# Interface mutations in an antibody Fv designed against arsenate reductase

Target, arsenate reductase: MTDFPVTIFHNPKCGTSRNTLAIIEAAGYAPTVVEYLKTGWTLEQLKDLAARTGVGARGLLRVKGTPAEELGLTDPAIADDAILAAMVEHPILVERPIVVTPKGAVLARPKERVLDVLDRQPPADAS

Starting Fv: VH: EVQLVQSGAEVKKPGASVKVSCKASGFDIEEYYIHWVRQRPGQGLEWIGWIFDGQDKTMFDPKFQGKARITVDASISTAYLELSRLRSDDTAVYYCSRKSLAYWGQGTLVTVSS VL: AVVMTQTPLSLPVTLGQPASISCKSSQSLVSKLGIILLNWFQQRPGQSPKRLIYLASYRDSGVPDRFSGSGSGTDFTLKISRVEAEDLGVYYCWQGTHEPRTFGQGTKLEIK

Predicted structure:
Amino acid sequence: MTDFPVTIFHNPKCGTSRNTLAIIEAAGYAPTVVEYLKTGWTLEQLKDLAARTGVGARGLLRVKGTPAEELGLTDPAIADDAILAAMVEHPILVERPIVVTPKGAVLARPKERVLDVLDRQPPADAS
Amino acid sequence: EVQLVQSGAEVKKPGASVKVSCKASGFDIEEYYIHWVRQRPGQGLEWIGWIFDGQDKTMFDPKFQGKARITVDASISTAYLELSRLRSDDTAVYYCSRKSLAYWGQGTLVTVSS
Amino acid sequence: AVVMTQTPLSLPVTLGQPASISCKSSQSLVSKLGIILLNWFQQRPGQSPKRLIYLASYRDSGVPDRFSGSGSGTDFTLKISRVEAEDLGVYYCWQGTHEPRTFGQGTKLEIK
């Protein structure tokens, strides 16, 4: 049982996601790694993450490399609920990585944002 | 700005193949859906298919399956439509397009005659 | 495949008067996400098609407000409140909800 759990919603094919995981490990954590493309999302989870990261549903929307544009989701008039429902159906639509700790949640883009939610720091050359 | 610039007009004999190019600028071509549409002389628009190269996916209208092949060379930001076993009724202008057909290339006339 | 039926196929108009084009689909275009991937296109003579309306009712950037789209399910309408000479050409509906994607037959807007 850890007293500071770290969870990363991870895409191993994404450089930012891999680099963020490396920062977490260099800081001495054994994070729970969730490969969200395999496990998917629940609507409740996405609502929580949109709120706790502070970026909202649209801020979590991944456009490049996804069907977002083709599904019409990039139009500003599309409601958050439609975006979140689309993310449940198409997990690839969620930006990555997302890191959750007792200090909060962050969309770690850029990767250094992960430091805002850790209670330890990596060595200076954690790359 | 998003631009799609297509290769020049082609004249082919029946039975030949043709490869039309569509060069993209202003975006990474492999990260978005690229559609192909044709228009035969005096007729309406016909959707051929799309490619989503970053996910290795294609989709075709069944009437073009086995006749059309869509590919991308991301290193030169170019999509291709290849048509095989051309017939005279394949004479048409061929367009590439992006964003649920919001952006269009200028069109490529392919003429198939004996 | 989803059949998109436009009426009329030819629409003679008087400049300054309204025009209305119908597009009916053989299946509902409302996706399970509640999104309607129904677009309208204009093709002026000798030009590439231009998207006018997306998501059934939203105008693309630069499209005059005399153009409006409406409808849901299987019944869609493009309206031009006052036809101008630059509006002459052929109009197509298109659906992106179902594979294969399909166009309507086109409606030619021409002077009476």

The site is a stretch of target loops and helices around two acidic residues. Target Glu69 forms a salt bridge with heavy-chain Arg98, while target Glu70 pairs with light-chain Arg101 and hydrogen-bonds to heavy-chain His35. The heavy chain also covers the target loop from Lys64 to Thr66, and the light chain reaches from target Leu71 to Glu89. Residues are numbered sequentially along each chain. All structures are modeled, so every effect on binding should be read as a prediction.

Each variant is compared with its parent, the best design up to that point.

## 1. Heavy-chain Phe52 and light-chain Tyr58

This variant has tyrosine in place of heavy-chain Phe52 (CDR-H2) and phenylalanine in place of light-chain Tyr58 (CDR-L2). Phe52 rests on target Gly65 and Thr66, and Tyr58 on target Ala77. The variant ranks far lower than the parent. Although it only adds one hydroxyl and removes another, it cannot be placed reliably on the target, and neither mutation can be singled out.

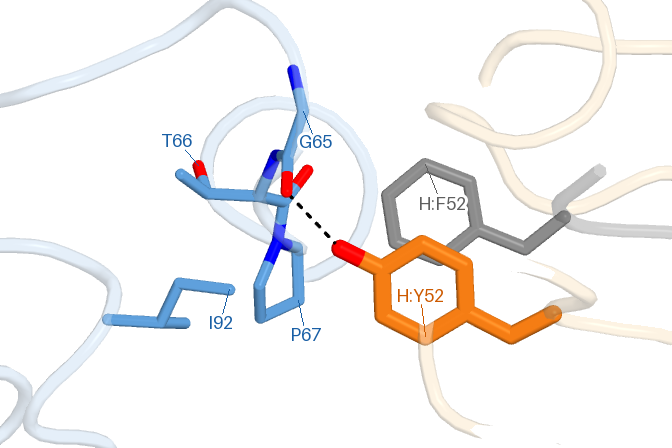
Tyrosine (orange) in place of heavy-chain Phe52 (gray), with target Gly65, Thr66, Pro67 and Ile92 (blue). The close-ups each come from a single predicted structure, whose polar contacts are dashed; the text follows the consensus of the predictions, so the two can differ.

## 2. Heavy-chain Tyr33 and Phe52

The heavy chain receives glutamate in place of Tyr33 (CDR-H1) and leucine in place of Phe52. Tyr33 lies against target Pro67 and Glu70, and Phe52 against Gly65 and Thr66. The pair is expected to reduce affinity sharply. No dependable binding mode emerges. Losing two aromatic rings and bringing an acid toward Glu70 may both contribute.

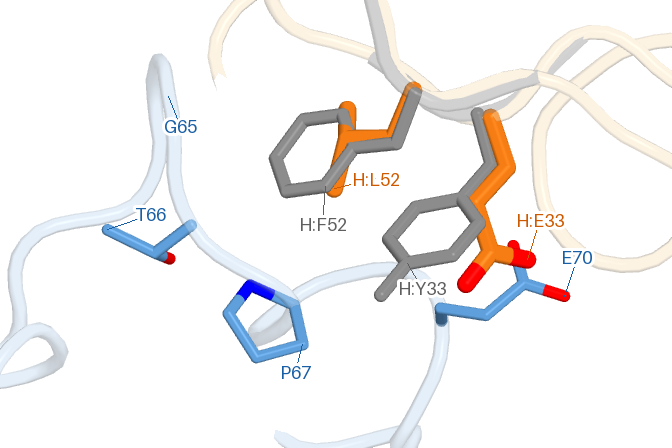
Glutamate and leucine in place of heavy-chain Tyr33 and Phe52, overlaid on the parent's pose with target Gly65, Thr66, Pro67 and Glu70.

## 3. Heavy-chain Ser100

CDR-H3 takes threonine in place of heavy-chain Ser100, which only grazes target Glu69 and Glu70. The variant ranks higher and becomes the parent. Thr100 sits against Glu70, suggesting that its extra methyl group improves the fit while the hydroxyl keeps the position polar.

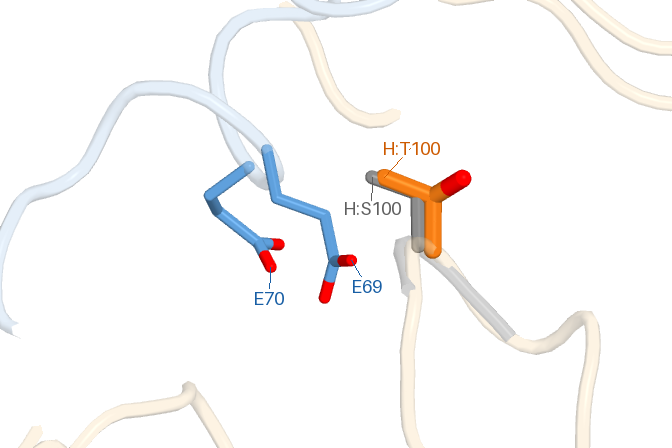
Threonine in place of heavy-chain Ser100, with target Glu69 and Glu70.

## 4. Heavy-chain Phe52

Histidine stands in place of heavy-chain Phe52, whose ring covers target Gly65 and Thr66. This mutation is expected to reduce affinity. His52 keeps the contact with Gly65 but loses Thr66, and a new hydrogen bond from heavy-chain Gln55 to the Gly65 backbone does not compensate. The smaller, more polar ring probably covers this loop less well.

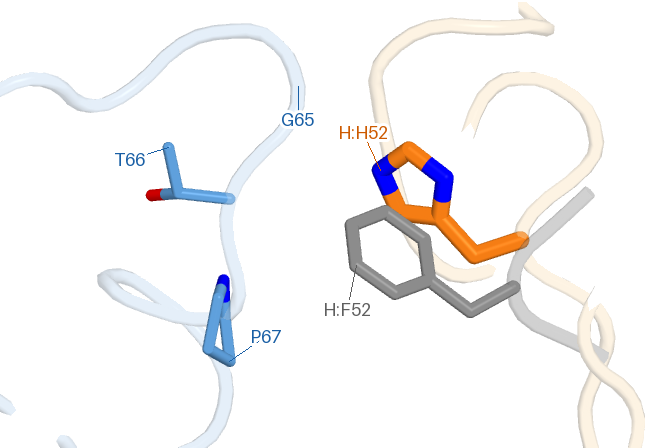
Histidine in place of heavy-chain Phe52, with target Gly65, Thr66 and Pro67.

## 5. Heavy-chain Tyr33 and Thr100

Here the heavy chain carries glutamate in place of Tyr33 and glycine in place of Thr100. Both parent residues touch target Glu70, and Tyr33 also meets Pro67. The combination ranks far lower. Glu33 loses Pro67 and puts its negative charge against Glu70. Charge repulsion and lost packing plausibly outweigh the heavy chain's gains: backbone hydrogen bonds from Gly100 and Lys99 to Glu70, a hydrogen bond from Gln55 to the target Gly65 backbone, and contact between Asp28 and target Lys64. Each mutation's share remains unresolved.

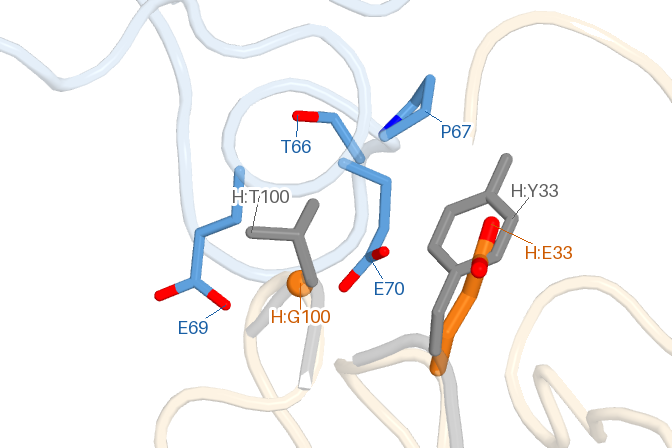
Glutamate and glycine in place of heavy-chain Tyr33 and Thr100, with target Pro67, Glu69 and Glu70.

## 6. Heavy-chain Tyr32

The mutation is aspartate in place of heavy-chain Tyr32, a CDR-H1 residue that leans on target Glu69. It is expected to reduce affinity greatly. The bound arrangement is uncertain, but a short acid is probably a poor substitute for a broad ring beside a glutamate.

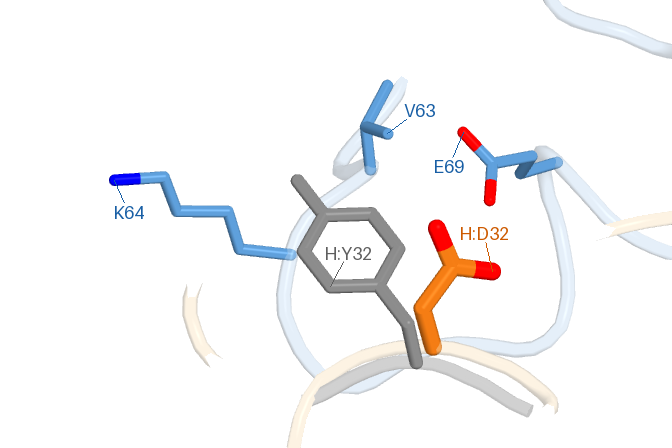
Aspartate in place of heavy-chain Tyr32, overlaid on the parent's pose with target Val63, Lys64 and Glu69.

## 7. Heavy-chain Tyr33 and light-chain Tyr58

Asparagine in place of heavy-chain Tyr33 accompanies aspartate in place of light-chain Tyr58. The first tyrosine contacts target Pro67 and Glu70, the second Ala77. Against the parent, this variant ranks far lower. Its position on the target is unresolved. Short polar side chains likely give up packing at both sites, though neither effect is isolated.

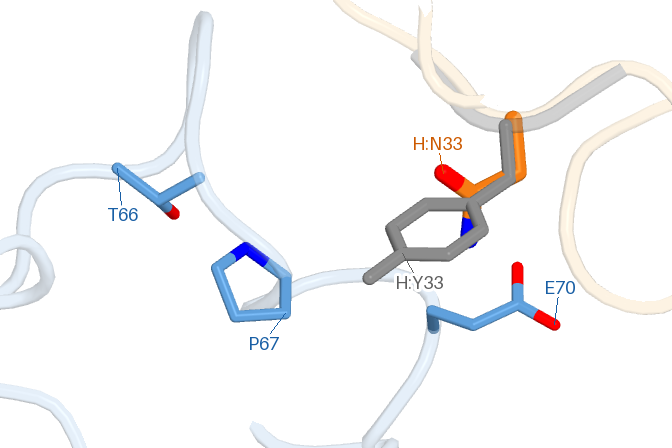
Asparagine in place of heavy-chain Tyr33, overlaid on the parent's pose with target Thr66, Pro67 and Glu70.

## 8. Heavy-chain Arg98

This variant puts tyrosine in place of heavy-chain Arg98, the CDR-H3 salt-bridge partner of target Glu69. It ranks much lower and yields no trustworthy complex. Tyrosine cannot supply a positive charge, which suggests that the ion pair helps anchor the Fv.

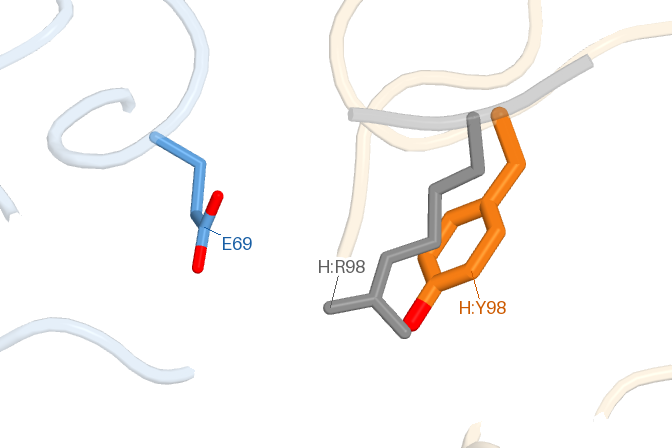
Tyrosine in place of heavy-chain Arg98, with target Glu69.

## 9. Heavy-chain Phe52

Asparagine is introduced in place of heavy-chain Phe52, which lies over target Gly65 and Thr66. The change is expected to reduce affinity substantially. Asn52 makes no persistent target contact, although heavy-chain Gln55 again hydrogen-bonds to the Gly65 backbone. From phenylalanine to histidine to asparagine, contact and rank decline together, consistent with a need for a broad nonpolar face against this loop.

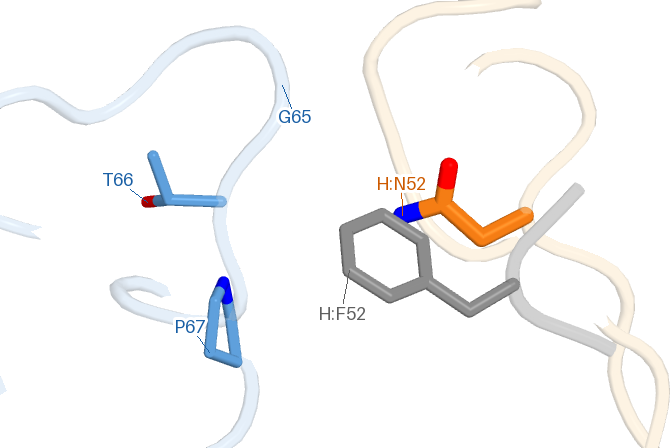
Asparagine in place of heavy-chain Phe52, with target Gly65, Thr66 and Pro67.

## 10. Heavy-chain Gln55 and light-chain Tyr54

Leucine in place of heavy-chain Gln55 (CDR-H2) is combined with threonine in place of light-chain Tyr54 (framework). Gln55 only brushes target Gly65 and Ile92, whereas Tyr54 lies against target Asp75 and hydrogen-bonds to it. Together the mutations are expected to enhance affinity, and both are carried forward. The new leucine packs against Ile92, while Thr54 loses the hydrogen bond and scarcely reaches Asp75. The hydrophobic contact may outweigh that loss, but neither mutation is tested alone.

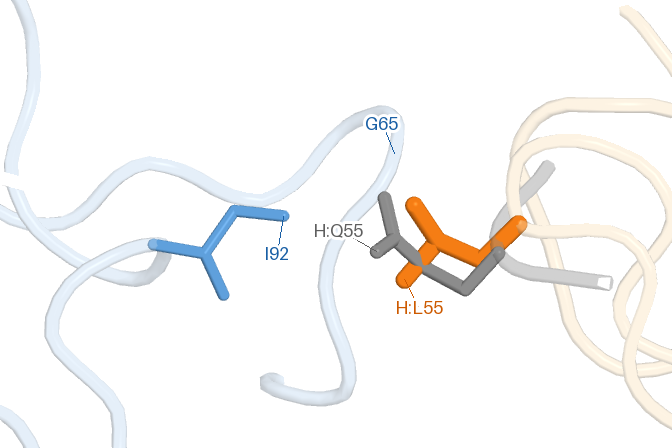
Leucine in place of heavy-chain Gln55, with target Gly65 and Ile92.

## 11. Heavy-chain Lys99

CDR-H3 receives leucine in place of heavy-chain Lys99, which runs alongside target Glu69. The result ranks far lower than the parent, with no well-defined bound geometry. Although Lys99 forms no modeled salt bridge, its positive charge may complement this acidic patch in a way that leucine cannot.

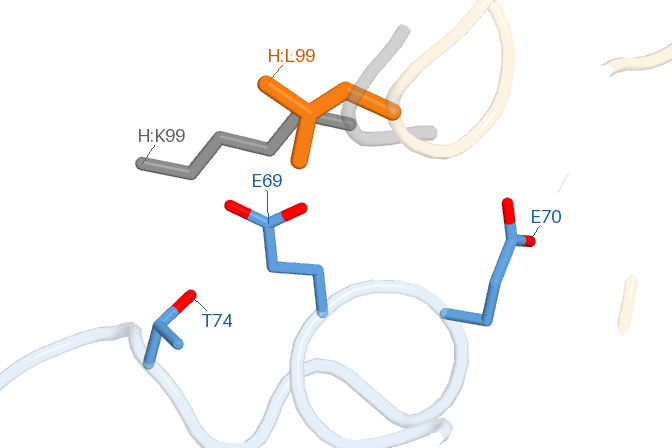
Leucine in place of heavy-chain Lys99, with target Glu69, Glu70 and Thr74.

## 12. Heavy-chain Tyr32

Serine appears in place of heavy-chain Tyr32, which in this parent touches target Lys64 and Glu69. The mutation is expected to reduce affinity markedly, and the new contacts cannot be assigned reliably. Because neutral serine and acidic aspartate both fare poorly here, loss of the ring is the likeliest shared cause.

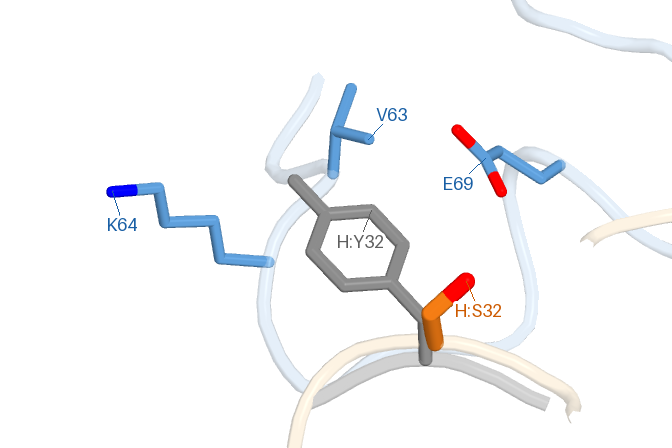
Serine in place of heavy-chain Tyr32, overlaid on the parent's pose with target Val63, Lys64 and Glu69.

## 13. Light-chain Leu33

CDR-L1 takes lysine in place of light-chain Leu33, which rests on the helical target residues Ala85 and Ala86. This variant ranks far lower. Lys33 keeps Ala85, loses Ala86 and touches target Glu89 without forming a salt bridge. Elsewhere, heavy-chain Asp28 gains a salt bridge to target Lys64. The penalty probably comes from putting a charge on a nonpolar patch.

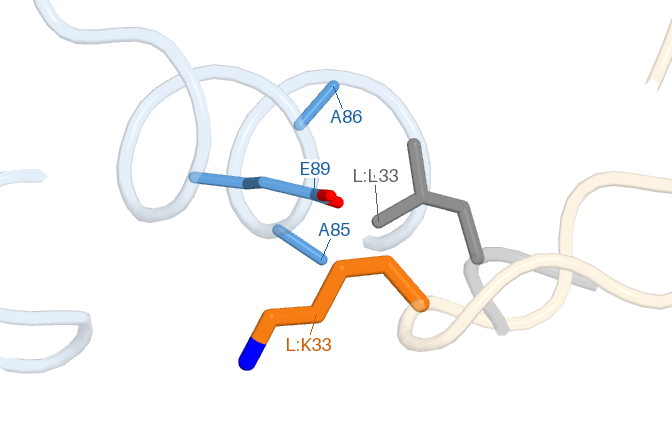
Lysine in place of light-chain Leu33, with target Ala85, Ala86 and Glu89.

## 14. Light-chain Leu33

The same position takes phenylalanine in place of light-chain Leu33, the partner of target Ala85 and Ala86. The mutation is expected to enhance affinity and joins the parent. Phe33 retains both alanines and extends to target Leu71, Glu89 and His90, while light-chain Ile35 gains contacts with target Leu73, Ile78 and Ala82. The small alanine side chains apparently leave room for a larger hydrophobic group.

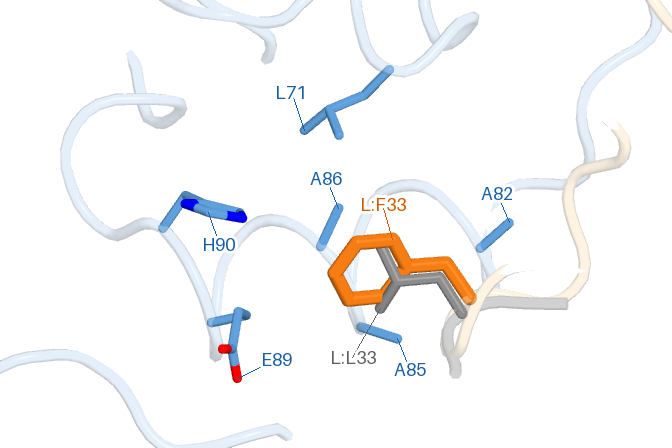
Phenylalanine in place of light-chain Leu33, with target Leu71, Ala85, Ala86, Glu89 and His90.

## 15. Heavy-chain Phe52 and light-chain Leu37

This variant pairs isoleucine in place of heavy-chain Phe52 with tryptophan in place of light-chain Leu37 (CDR-L1). Phe52 covers target Gly65 and Thr66, and Leu37 meets target Leu71. The pair ranks much lower, and no reliable complex is obtained. Isoleucine lacks a flat ring and tryptophan may crowd Leu71, so either or both could be responsible.

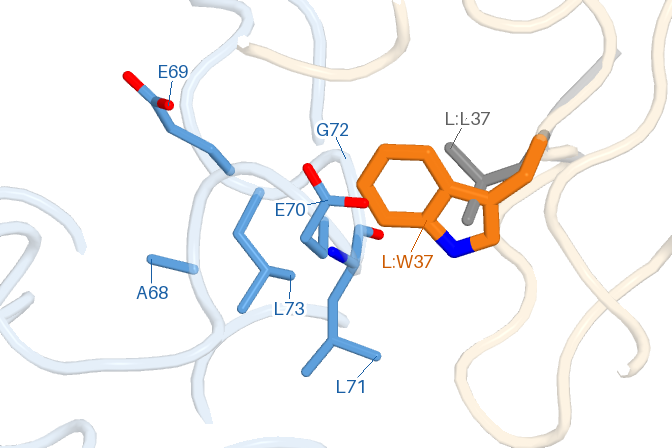
Tryptophan in place of light-chain Leu37, overlaid on the parent's pose with target Glu70, Leu71, Gly72 and Leu73.

## 16. Heavy-chain Lys99

Glutamine stands in place of heavy-chain Lys99, which contacts target Glu69. The change is expected to reduce affinity sharply. Gln99 hydrogen-bonds to Glu69 and touches both Glu69 and Glu70. However, Glu69 loses its salt bridge with heavy-chain Arg98 and its contact with heavy-chain Tyr32, and light-chain Phe33 no longer reaches target Leu71. As with leucine, removing the positive charge may unsettle the surrounding interface, at a cost the new hydrogen bond does not repay.

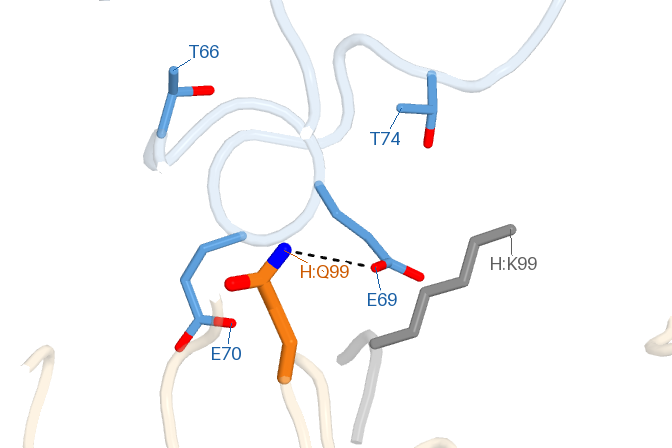
Glutamine in place of heavy-chain Lys99, with target Thr66, Glu69, Glu70 and Thr74.

## The best design and what the target favors

Best design, from variant 14: VH: EVQLVQSGAEVKKPGASVKVSCKASGFDIEEYYIHWVRQRPGQGLEWIGWIFDGLDKTMFDPKFQGKARITVDASISTAYLELSRLRSDDTAVYYCSRKTLAYWGQGTLVTVSS VL: AVVMTQTPLSLPVTLGQPASISCKSSQSLVSKFGIILLNWFQQRPGQSPKRLITLASYRDSGVPDRFSGSGSGTDFTLKISRVEAEDLGVYYCWQGTHEPRTFGQGTKLEIK

Its heavy chain has leucine in place of Gln55 and threonine in place of Ser100. Its light chain has phenylalanine in place of Leu33 and threonine in place of Tyr54. It ranks far higher than the starting Fv, and its interface is predicted with confidence.

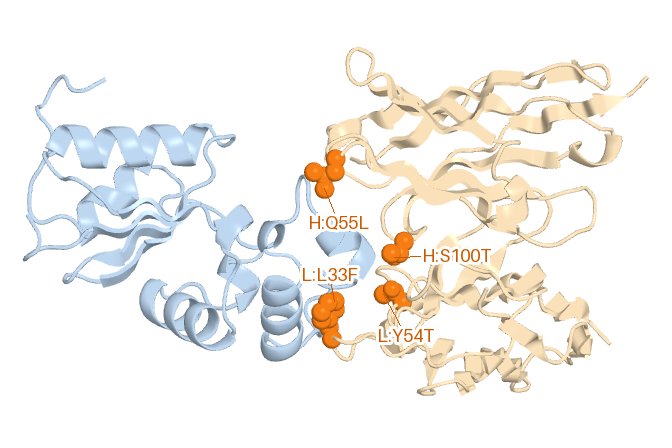
The whole final complex, with the target pale blue, the Fv pale orange and the side chains that differ from the start as orange spheres.

The predictions favor positive and polar partners for the target's glutamates. Heavy-chain Arg98 and Lys99 meet Glu69, heavy-chain His35 and Thr100 join light-chain Arg101 at Glu70, and light-chain Lys32 pairs with Glu89. Beside these, they favor the aromatic rings of heavy-chain Tyr32, Phe52 and probably Tyr33, which is only mutated alongside other positions.

Predicted affinity improves where lightly engaged positions gain packing: threonine at heavy-chain position 100, phenylalanine at light-chain position 33 over the helical alanines, and possibly leucine at heavy-chain position 55 against target Ile92. The predictions argue against shrinking the aromatic residues, neutralizing the basic pair in CDR-H3, placing acids beside target Glu69 or Glu70, or putting a charge on the alanine patch. In these variants, a new hydrogen bond does not make up for losing an aromatic contact or a salt bridge.